Side-chain changes in a nanobody against a DUF1858 domain-containing protein

Target, a DUF1858 domain-containing protein from Bacillota (possibly a single domain of it): MAFSLDSKVKDILKNPEAAAVLDKYSPDASKNPQMKLVGGLTLRKLASFPQSAFLKPHLEELEKELQAIE

Starting nanobody: QWQLVESGGGLVQAGGSLRLSCTASGFTVSRYDMGWYRQTAGNEREWVAFILRDGIIYYADSVKGRFTISRDNAKNTVYLQMNSLKPEDTAVYYCATIDLGGRSLAGWTFYWGQGTPVTVSS

Predicted structure:
């Protein structure tokens, strides 16, 4: 599996399939250039931010979709 | 309206310590996720530490165990205590906060201070 919640945000954003998975749960996230500034965080850490709390109910499904990418 | 003012940078020998301060005006630091970034010439800003509004703290691997982020709500100030400094820590250090763009990662934005330069000599 190429991606998980422990992947860095920058690595997710560089891969079009992984970026599309993230955008499914937060529309247009991959299009915000400010996301580079949190690129060194893992997605798990990013989801722990209070303003990202909307992601928390979806983390299990999000990770399954990421792990399915070859 | 919102301002972040960093101070405490300077020249220090390797192995030394500095404490950076970031005083906010126009908003209350405890209501926002606050962080420190640093930038070397020719490179993008890299995150150093975050202190989230709920008290969770994260550090970049390169500074873990040497740097400590903290917050003094009475002074509306965030600190970065930098110990065991190395020449590789030489950078301009920026305080930042994330302004909410709603409940979406597409709306994230950052507010920045002016930066405080730190030089670590060997």
């Amino acid at each position: 599996m190429a991606f998980s919640l422990d992947s860095k945000v920058k690595d997710i954003l560089k891969n079009p399939e992984a970026a599309a998975v993230l955008d499914k749960y937060s529309p247009d996230a991959s299009k915000n250039p400010q996301m580079k500034l949190v690129g060194g965080l893992t997605l798990r850490k990013l989801a722990s931010f209070p303003q990202s709390a909307f992601l928390k109910p979806h983390l299990e499904e999000l990770e399954k979709e990421l792990q399915a990418i070859e | 309206q919102w301002q972040l003012v960093e101070s405490g940078g300077g020249l220090v020998q390797a192995g030394g310590s500095l404490r950076l301060s970031c005083t906010a005006s126009g908003f209350t630091v405890s209501r926002y996720d606050m962080g420190w970034y640093r930038q070397t010439a020719g490179n993008e800003r890299e995150w150093v530490a975050f202190i989230l509004r709920d008290g969770i703290i994260y550090y970049a691997d390169s500074v873990k165990g040497r740097f400590t982020i903290s917050r003094d709500n009475a002074k509306n100030t965030v600190y970065l205590q930098m110990n065991s400094l190395k020449p590789e820590d030489t950078a301009v250090y920026y305080c930042a906060t994330i302004d909410l763009g709603g409940r979406s990662l597409a709306g994230w934005t950052f507010y920045w201070g002016q930066g405080t330069p730190v030089t670590v000599s060997s």

Residues are numbered sequentially along each chain, not by an antibody scheme. All structures and all effects of sequence changes were predicted by computation, and none was measured.

The site combined a largely nonpolar surface, including target M35, L37, V38, L41, L46, F49 and F54, with polar groups such as target S26, N32 and Q51. The nanobody's CDR1 and CDR2 gathered around the target loop carrying F49, P50 and Q51, while CDR3 stretched from that loop to target S26 and N32. Framework residues Y37, W47 and W112 covered target L37, G40 and L41. Each mutant was made from the best design so far, the incumbent, and compared with it.

W108H changed a CDR3 tryptophan that lay against target V38, L46, F49 and Q51 and made a backbone hydrogen bond to target N32. Predicted affinity was much lower. The histidine only grazed target Q34, and binder I98 lost contact with target Q51. A small, polar ring was probably a poor partner for this mostly hydrophobic patch.

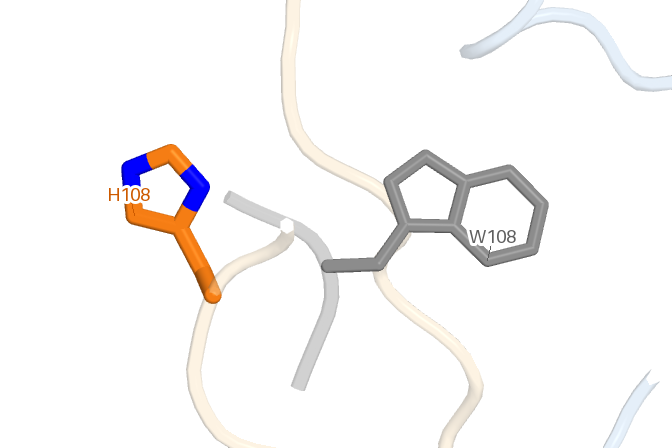
W108H, with the old binder laid onto the new pose, the old side chain gray and the new one orange; target residues, blue in the close-ups, are too distant to be drawn here. The close-ups each come from a single predicted structure, whose polar contacts are dashed; some don't hold up in repeat predictions, and the text doesn't count them.

L52W replaced a CDR2 leucine resting on target F49 and P50. The mutant had much lower predicted affinity and could not be placed on the target with confidence. There were thus no new contacts to interpret, though an indole may simply have been too large for the space beside this loop.

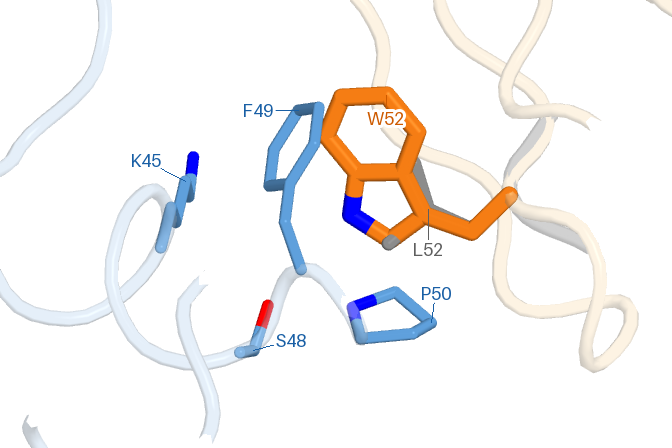
L52W laid onto the earlier design's pose, with target K45, S48, F49 and P50.

I98R/S104H/F110I altered CDR3, where I98 touched target F49 and Q51, S104 brushed target S26, P27 and F54, and F110 lay on target Q34 and L37. Predicted affinity fell far below the incumbent's, and no reliable complex emerged. A charge beside target F49 or the loss of the ring over target L37 could have been responsible, but the effects could not be separated.

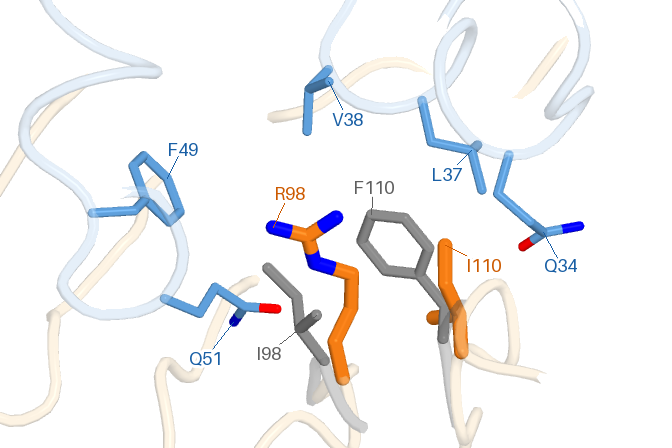
I98R and F110I laid onto the earlier design's pose, with target Q34, L37, V38, F49 and Q51.

R53N/S104W/A106Q changed the lightly engaged S104 together with R53, a CDR2 residue touching target P50, and A106, a CDR3 residue that met target D28 and made a backbone hydrogen bond to target N32. The result was much lower predicted affinity, with the binding mode left uncertain. Two enlarged side chains may have crowded this stretch of CDR3, although no single substitution could be blamed.

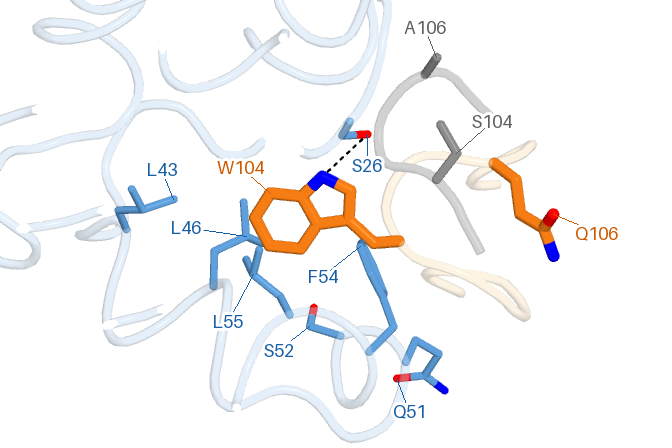
S104W and A106Q, with target residues including S26, L46, Q51 and F54.

R53S/I98N/L105V combined changes at R53 and I98, both against the target's F49 to Q51 loop, with one at L105. That CDR3 leucine sat in a pocket of target L22, S26, A29, M35, L46 and F54, with backbone hydrogen bonds to target S26 and N32. Predicted affinity was far lower, and the modelled placement was unreliable. A shorter residue in the pocket and an amide beside target F49 might both have reduced hydrophobic burial.

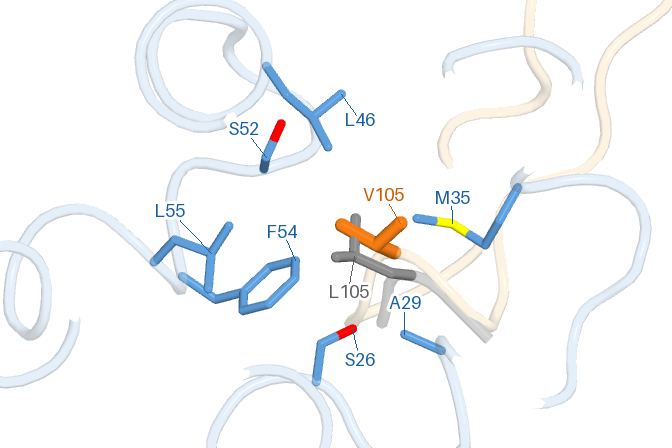
L105V, with target residues including A29, M35, L46 and F54.

F110Y added a hydroxyl to the CDR3 ring lying on Q34 and L37, in a helical part of the target. Predicted affinity dropped sharply, and no trustworthy pose remained to show why. One possibility is that the ring sat too snugly to accept an extra polar group.

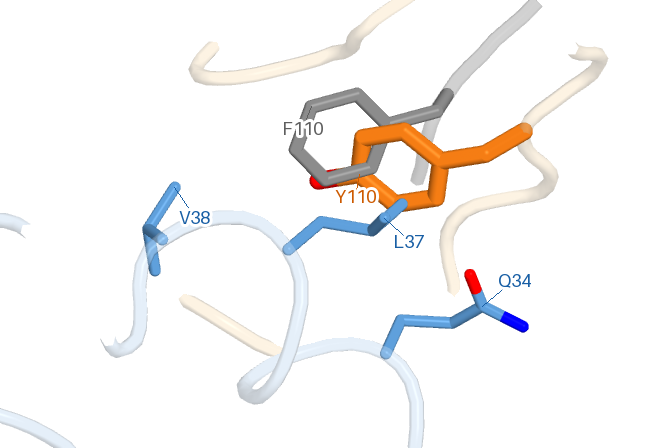
F110Y, with target Q34, L37 and V38.

F50M/L100G/A106L replaced the CDR2 phenylalanine against target L41 and F49, the CDR3 leucine against target Q51, and the alanine beside target D28 and N32. This mutant's predicted affinity was much lower. M50 kept target F49 but lost L41, G100 hardly reached target Q51, and L106 retained the alanine's contacts while also leaning on target N32. Binder L52, I98 and L105 lost target P50, Q51 and L22, respectively. The thinner packing plausibly outweighed the gain at position 106.

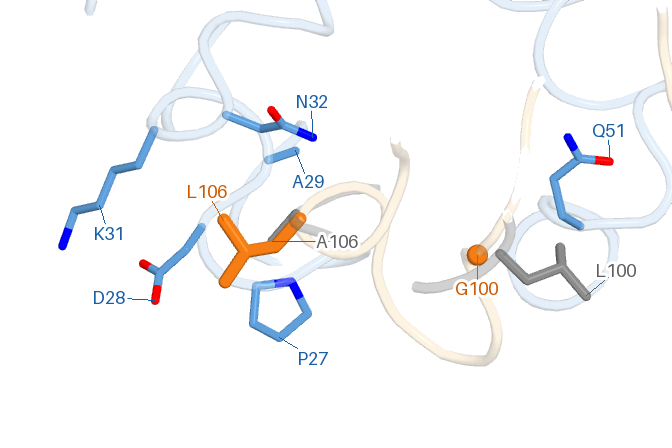
A106L and L100G, with target residues including D28, N32 and Q51.

F110T put a small, branched, polar residue in place of the ring on target Q34 and L37. Predicted affinity came out far lower, with no dependable model of the complex. Taken with F110Y, this suggested that the surface around target L37 favored a large and wholly nonpolar partner.

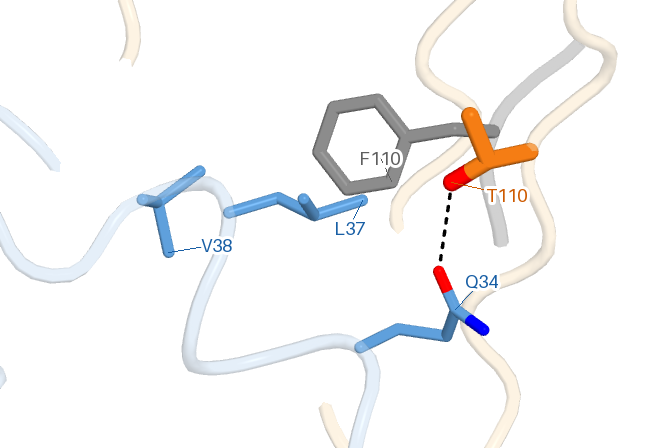
F110T, with target Q34, L37 and V38.

D33V changed the CDR1 aspartate that touched target F49 and hydrogen-bonded to target Q51. Predicted affinity was lower. The valine contacted target F49 and P50 but could not make the hydrogen bond. Binder L52 shifted from target P50 to S48, L105 lost target L46, and F110 gained a backbone hydrogen bond to target Q34. The added nonpolar contact apparently did not repay the lost polar one and the disturbed packing.

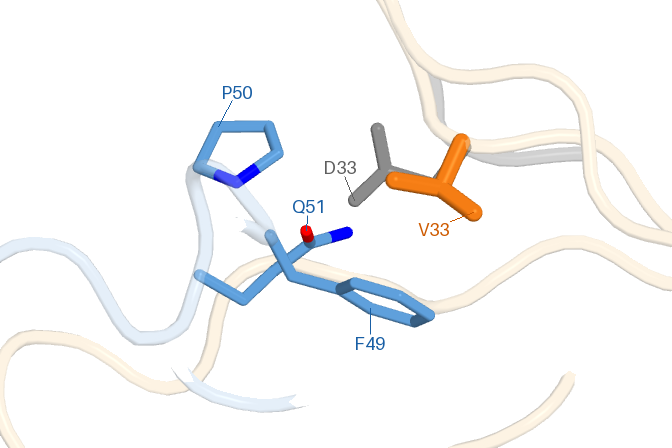
D33V, with target F49, P50 and Q51.

I98Y placed an aromatic ring where the CDR3 isoleucine met target F49 and Q51. Predicted affinity was essentially unchanged, and the incumbent stayed. The tyrosine kept both partners. Binder Y58 gained target L41, R103 gained target F54, and D61 formed a salt bridge with target K8, while D33 lost target F49 and Q51 and L52 lost target P50. Gains and losses seemed to cancel, which implied that the D33 hydrogen bond could be compensated for.

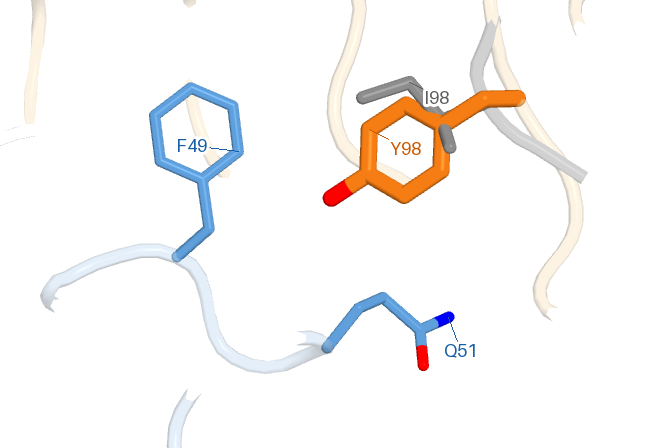
I98Y, with target F49 and Q51.

R53W exchanged the CDR2 arginine on target P50 for tryptophan, and predicted affinity went down. The indole still lay on target P50. Binder F50 picked up target V38 and F110 a backbone hydrogen bond to target Q34, while I98 lost target Q51. These contacts did not clearly explain the decline.

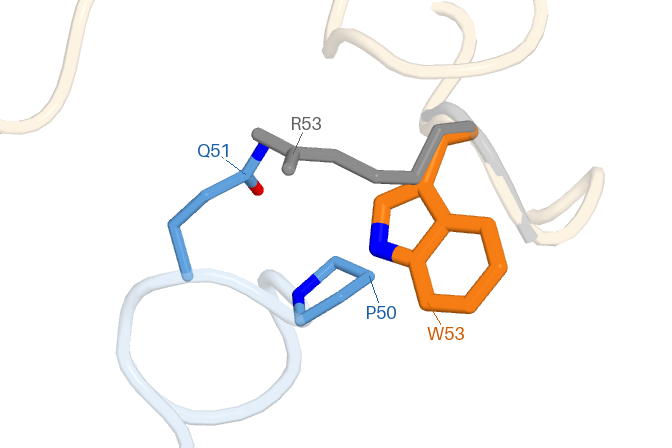
R53W, with target P50 and Q51.

D33Y put a large ring in place of the aspartate beside target F49 and Q51. The mutant was predicted to have much lower affinity. The tyrosine touched target F49 without bonding to Q51, and binder L52, Y58 and L105 lost target P50, F49 and L46, respectively. As with valine the hydrogen bond was gone, and the greater bulk probably unsettled the neighbors further.

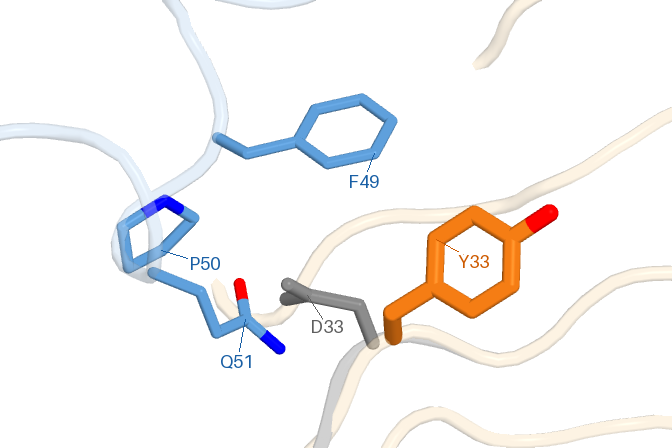
D33Y, with target F49, P50 and Q51.

D33F/L52M/Y58S changed residues that all touched target F49. In addition, D33 bonded to target Q51, L52 met target P50, and Y58 of CDR2 lay along target K45 and hydrogen-bonded to target S48. Predicted affinity was far lower, and the complex could not be modelled confidently. Removing the carboxylate and the phenol while reshaping the surroundings of target F49 was a likely cause, though each substitution's share was unknown.

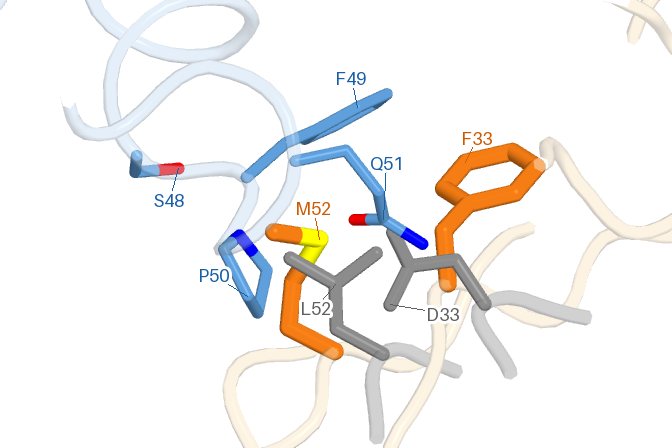
L52M and D33F, with target S48, F49, P50 and Q51.

L105S substituted serine for the leucine in the pocket lined by target L22, S26, A29, M35, L46 and F54. This lowered predicted affinity. The serine kept only the backbone hydrogen bond to target N32, and binder L52, I98 and A106 lost target P50, Q51 and D28, respectively. A short polar side chain presumably left the hydrophobic pocket unfilled.

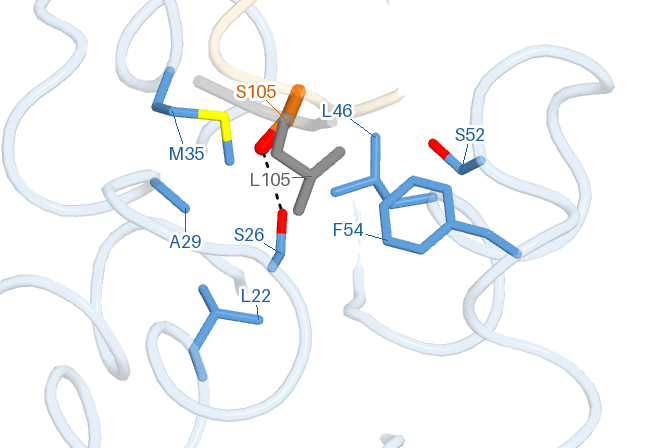
L105S, with target residues including L22, A29, M35, L46 and F54.

R53S/R103K/L105F changed the same pocket leucine, the arginine on target P50, and a CDR3 arginine that skimmed target F54. Predicted affinity was higher, and this mutant became the incumbent. F105 kept the leucine's contacts and extended to target S52 and L55, whereas S53 and K103 made only glancing contact. Binder D54 gained target P50, S104 settled against target S26 with a hydrogen bond, and I98 lost target Q51. Better filling of the pocket was an attractive explanation, but L105F was never tested alone.

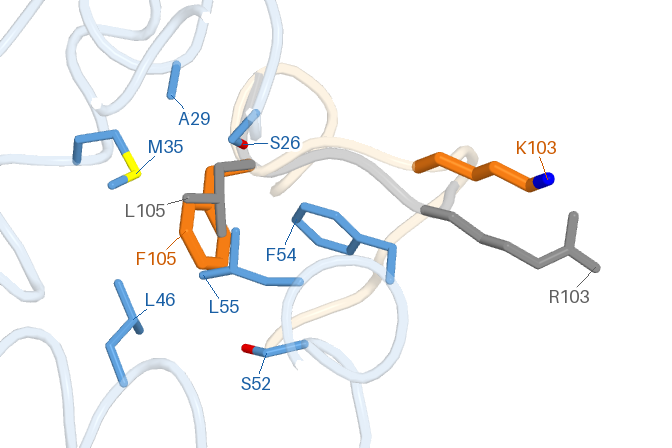
L105F and R103K, with target residues including M35, L46, S52, F54 and L55.

Y58R/L100M/F110H replaced the tyrosine against target K45, S48 and F49, the leucine on target Q51, and the phenylalanine on target Q34 and L37, which in this incumbent also made a backbone hydrogen bond to Q34. Predicted affinity fell steeply, and no convincing pose was found. An arginine near target K45 could have been repelled, and a polar ring at position 110 recalled the tyrosine and threonine results, but neither effect was isolated.

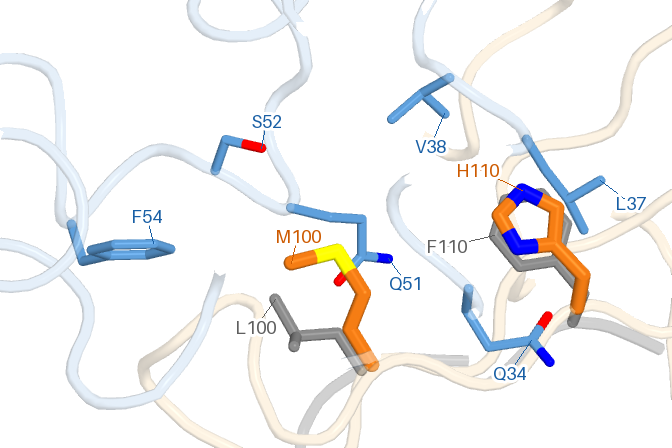
F110H and L100M, with target residues including Q34, L37, V38 and Q51.

D99T changed a CDR3 aspartate in marginal contact with target Q51. The mutant had higher predicted affinity, so the substitution was carried forward. The threonine made no consistent contact with the target, leaving the gain unexplained by the interface. Removing a charge or adding a beta-branched residue may have favored the bound shape of CDR3.

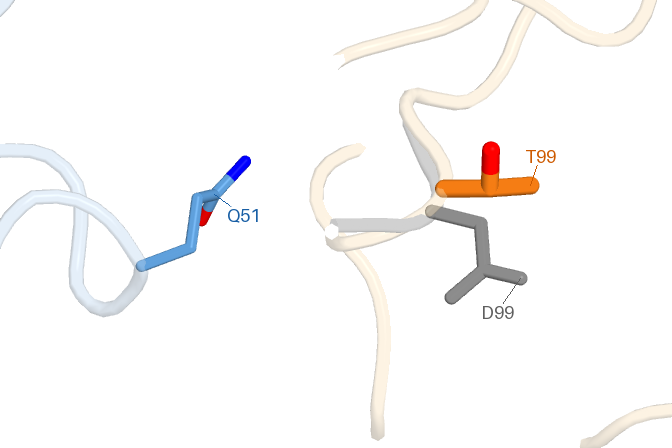
D99T, with target Q51.

W108L replaced the tryptophan that now lay against target L46, F49 and Q51, with its backbone hydrogen bond to target N32. Predicted affinity rose, and the mutant became the incumbent. The leucine kept the hydrogen bond and rested on target V38. Binder L100 gained a backbone hydrogen bond to target Q51, and both L100 and K103 reached target F54, while F105 gave up its packing against target L22 and S26. A smaller side chain that remained hydrophobic, unlike histidine, may have let CDR3 settle more closely, although the two were tested in different backgrounds.

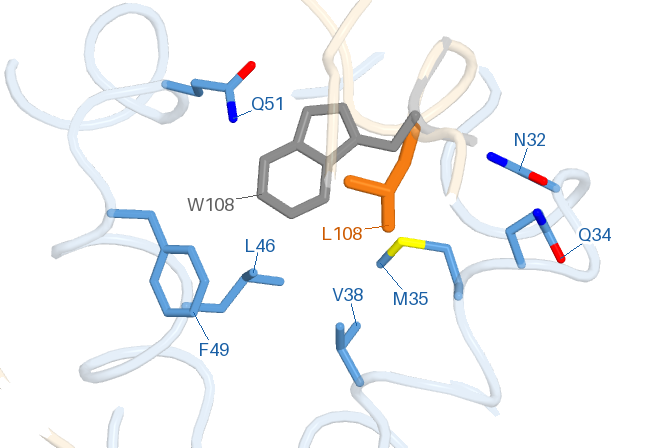
W108L, with target residues including N32, V38, L46, F49 and Q51.

The best design overall carried R53S/D99T/R103K/L105F/W108L. Its predicted affinity was much higher than the starting nanobody's, and its interface, which also included a salt bridge from framework E44 to target K36, was modelled with confidence.

Final sequence: QWQLVESGGGLVQAGGSLRLSCTASGFTVSRYDMGWYRQTAGNEREWVAFILSDGIIYYADSVKGRFTISRDNAKNTVYLQMNSLKPEDTAVYYCATITLGGKSFAGLTFYWGQGTPVTVSS

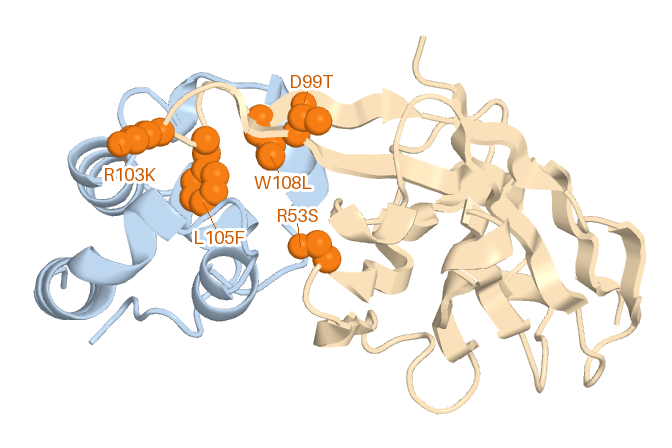
The whole final complex, with the target pale blue, the binder pale orange and the side chains that differ from the start as orange spheres.

The predictions favored a binder that covered this target's nonpolar patches with well-fitted hydrophobic side chains while CDR3 kept its backbone hydrogen bonds to target S26 and N32. At binder position 105 that meant a large hydrophobic residue, phenylalanine in the best design, in the pocket around target M35, L46 and F54. At 108 it meant a nonpolar residue, with leucine preferred to tryptophan in the final background, and at 110 phenylalanine over target L37. Around target F49, they favored keeping binder D33 with its hydrogen bond to target Q51, and leucine at 52. Binder F50 and Y58 probably mattered too, although they were changed only in combinations, and the framework contacts went untested. Position 98 tolerated tyrosine, and 99 did better as threonine than aspartate. The changes to avoid, by these predictions, were polar side chains at 105, 108 or 110 and bulky aromatic ones at 33, 52 or 53.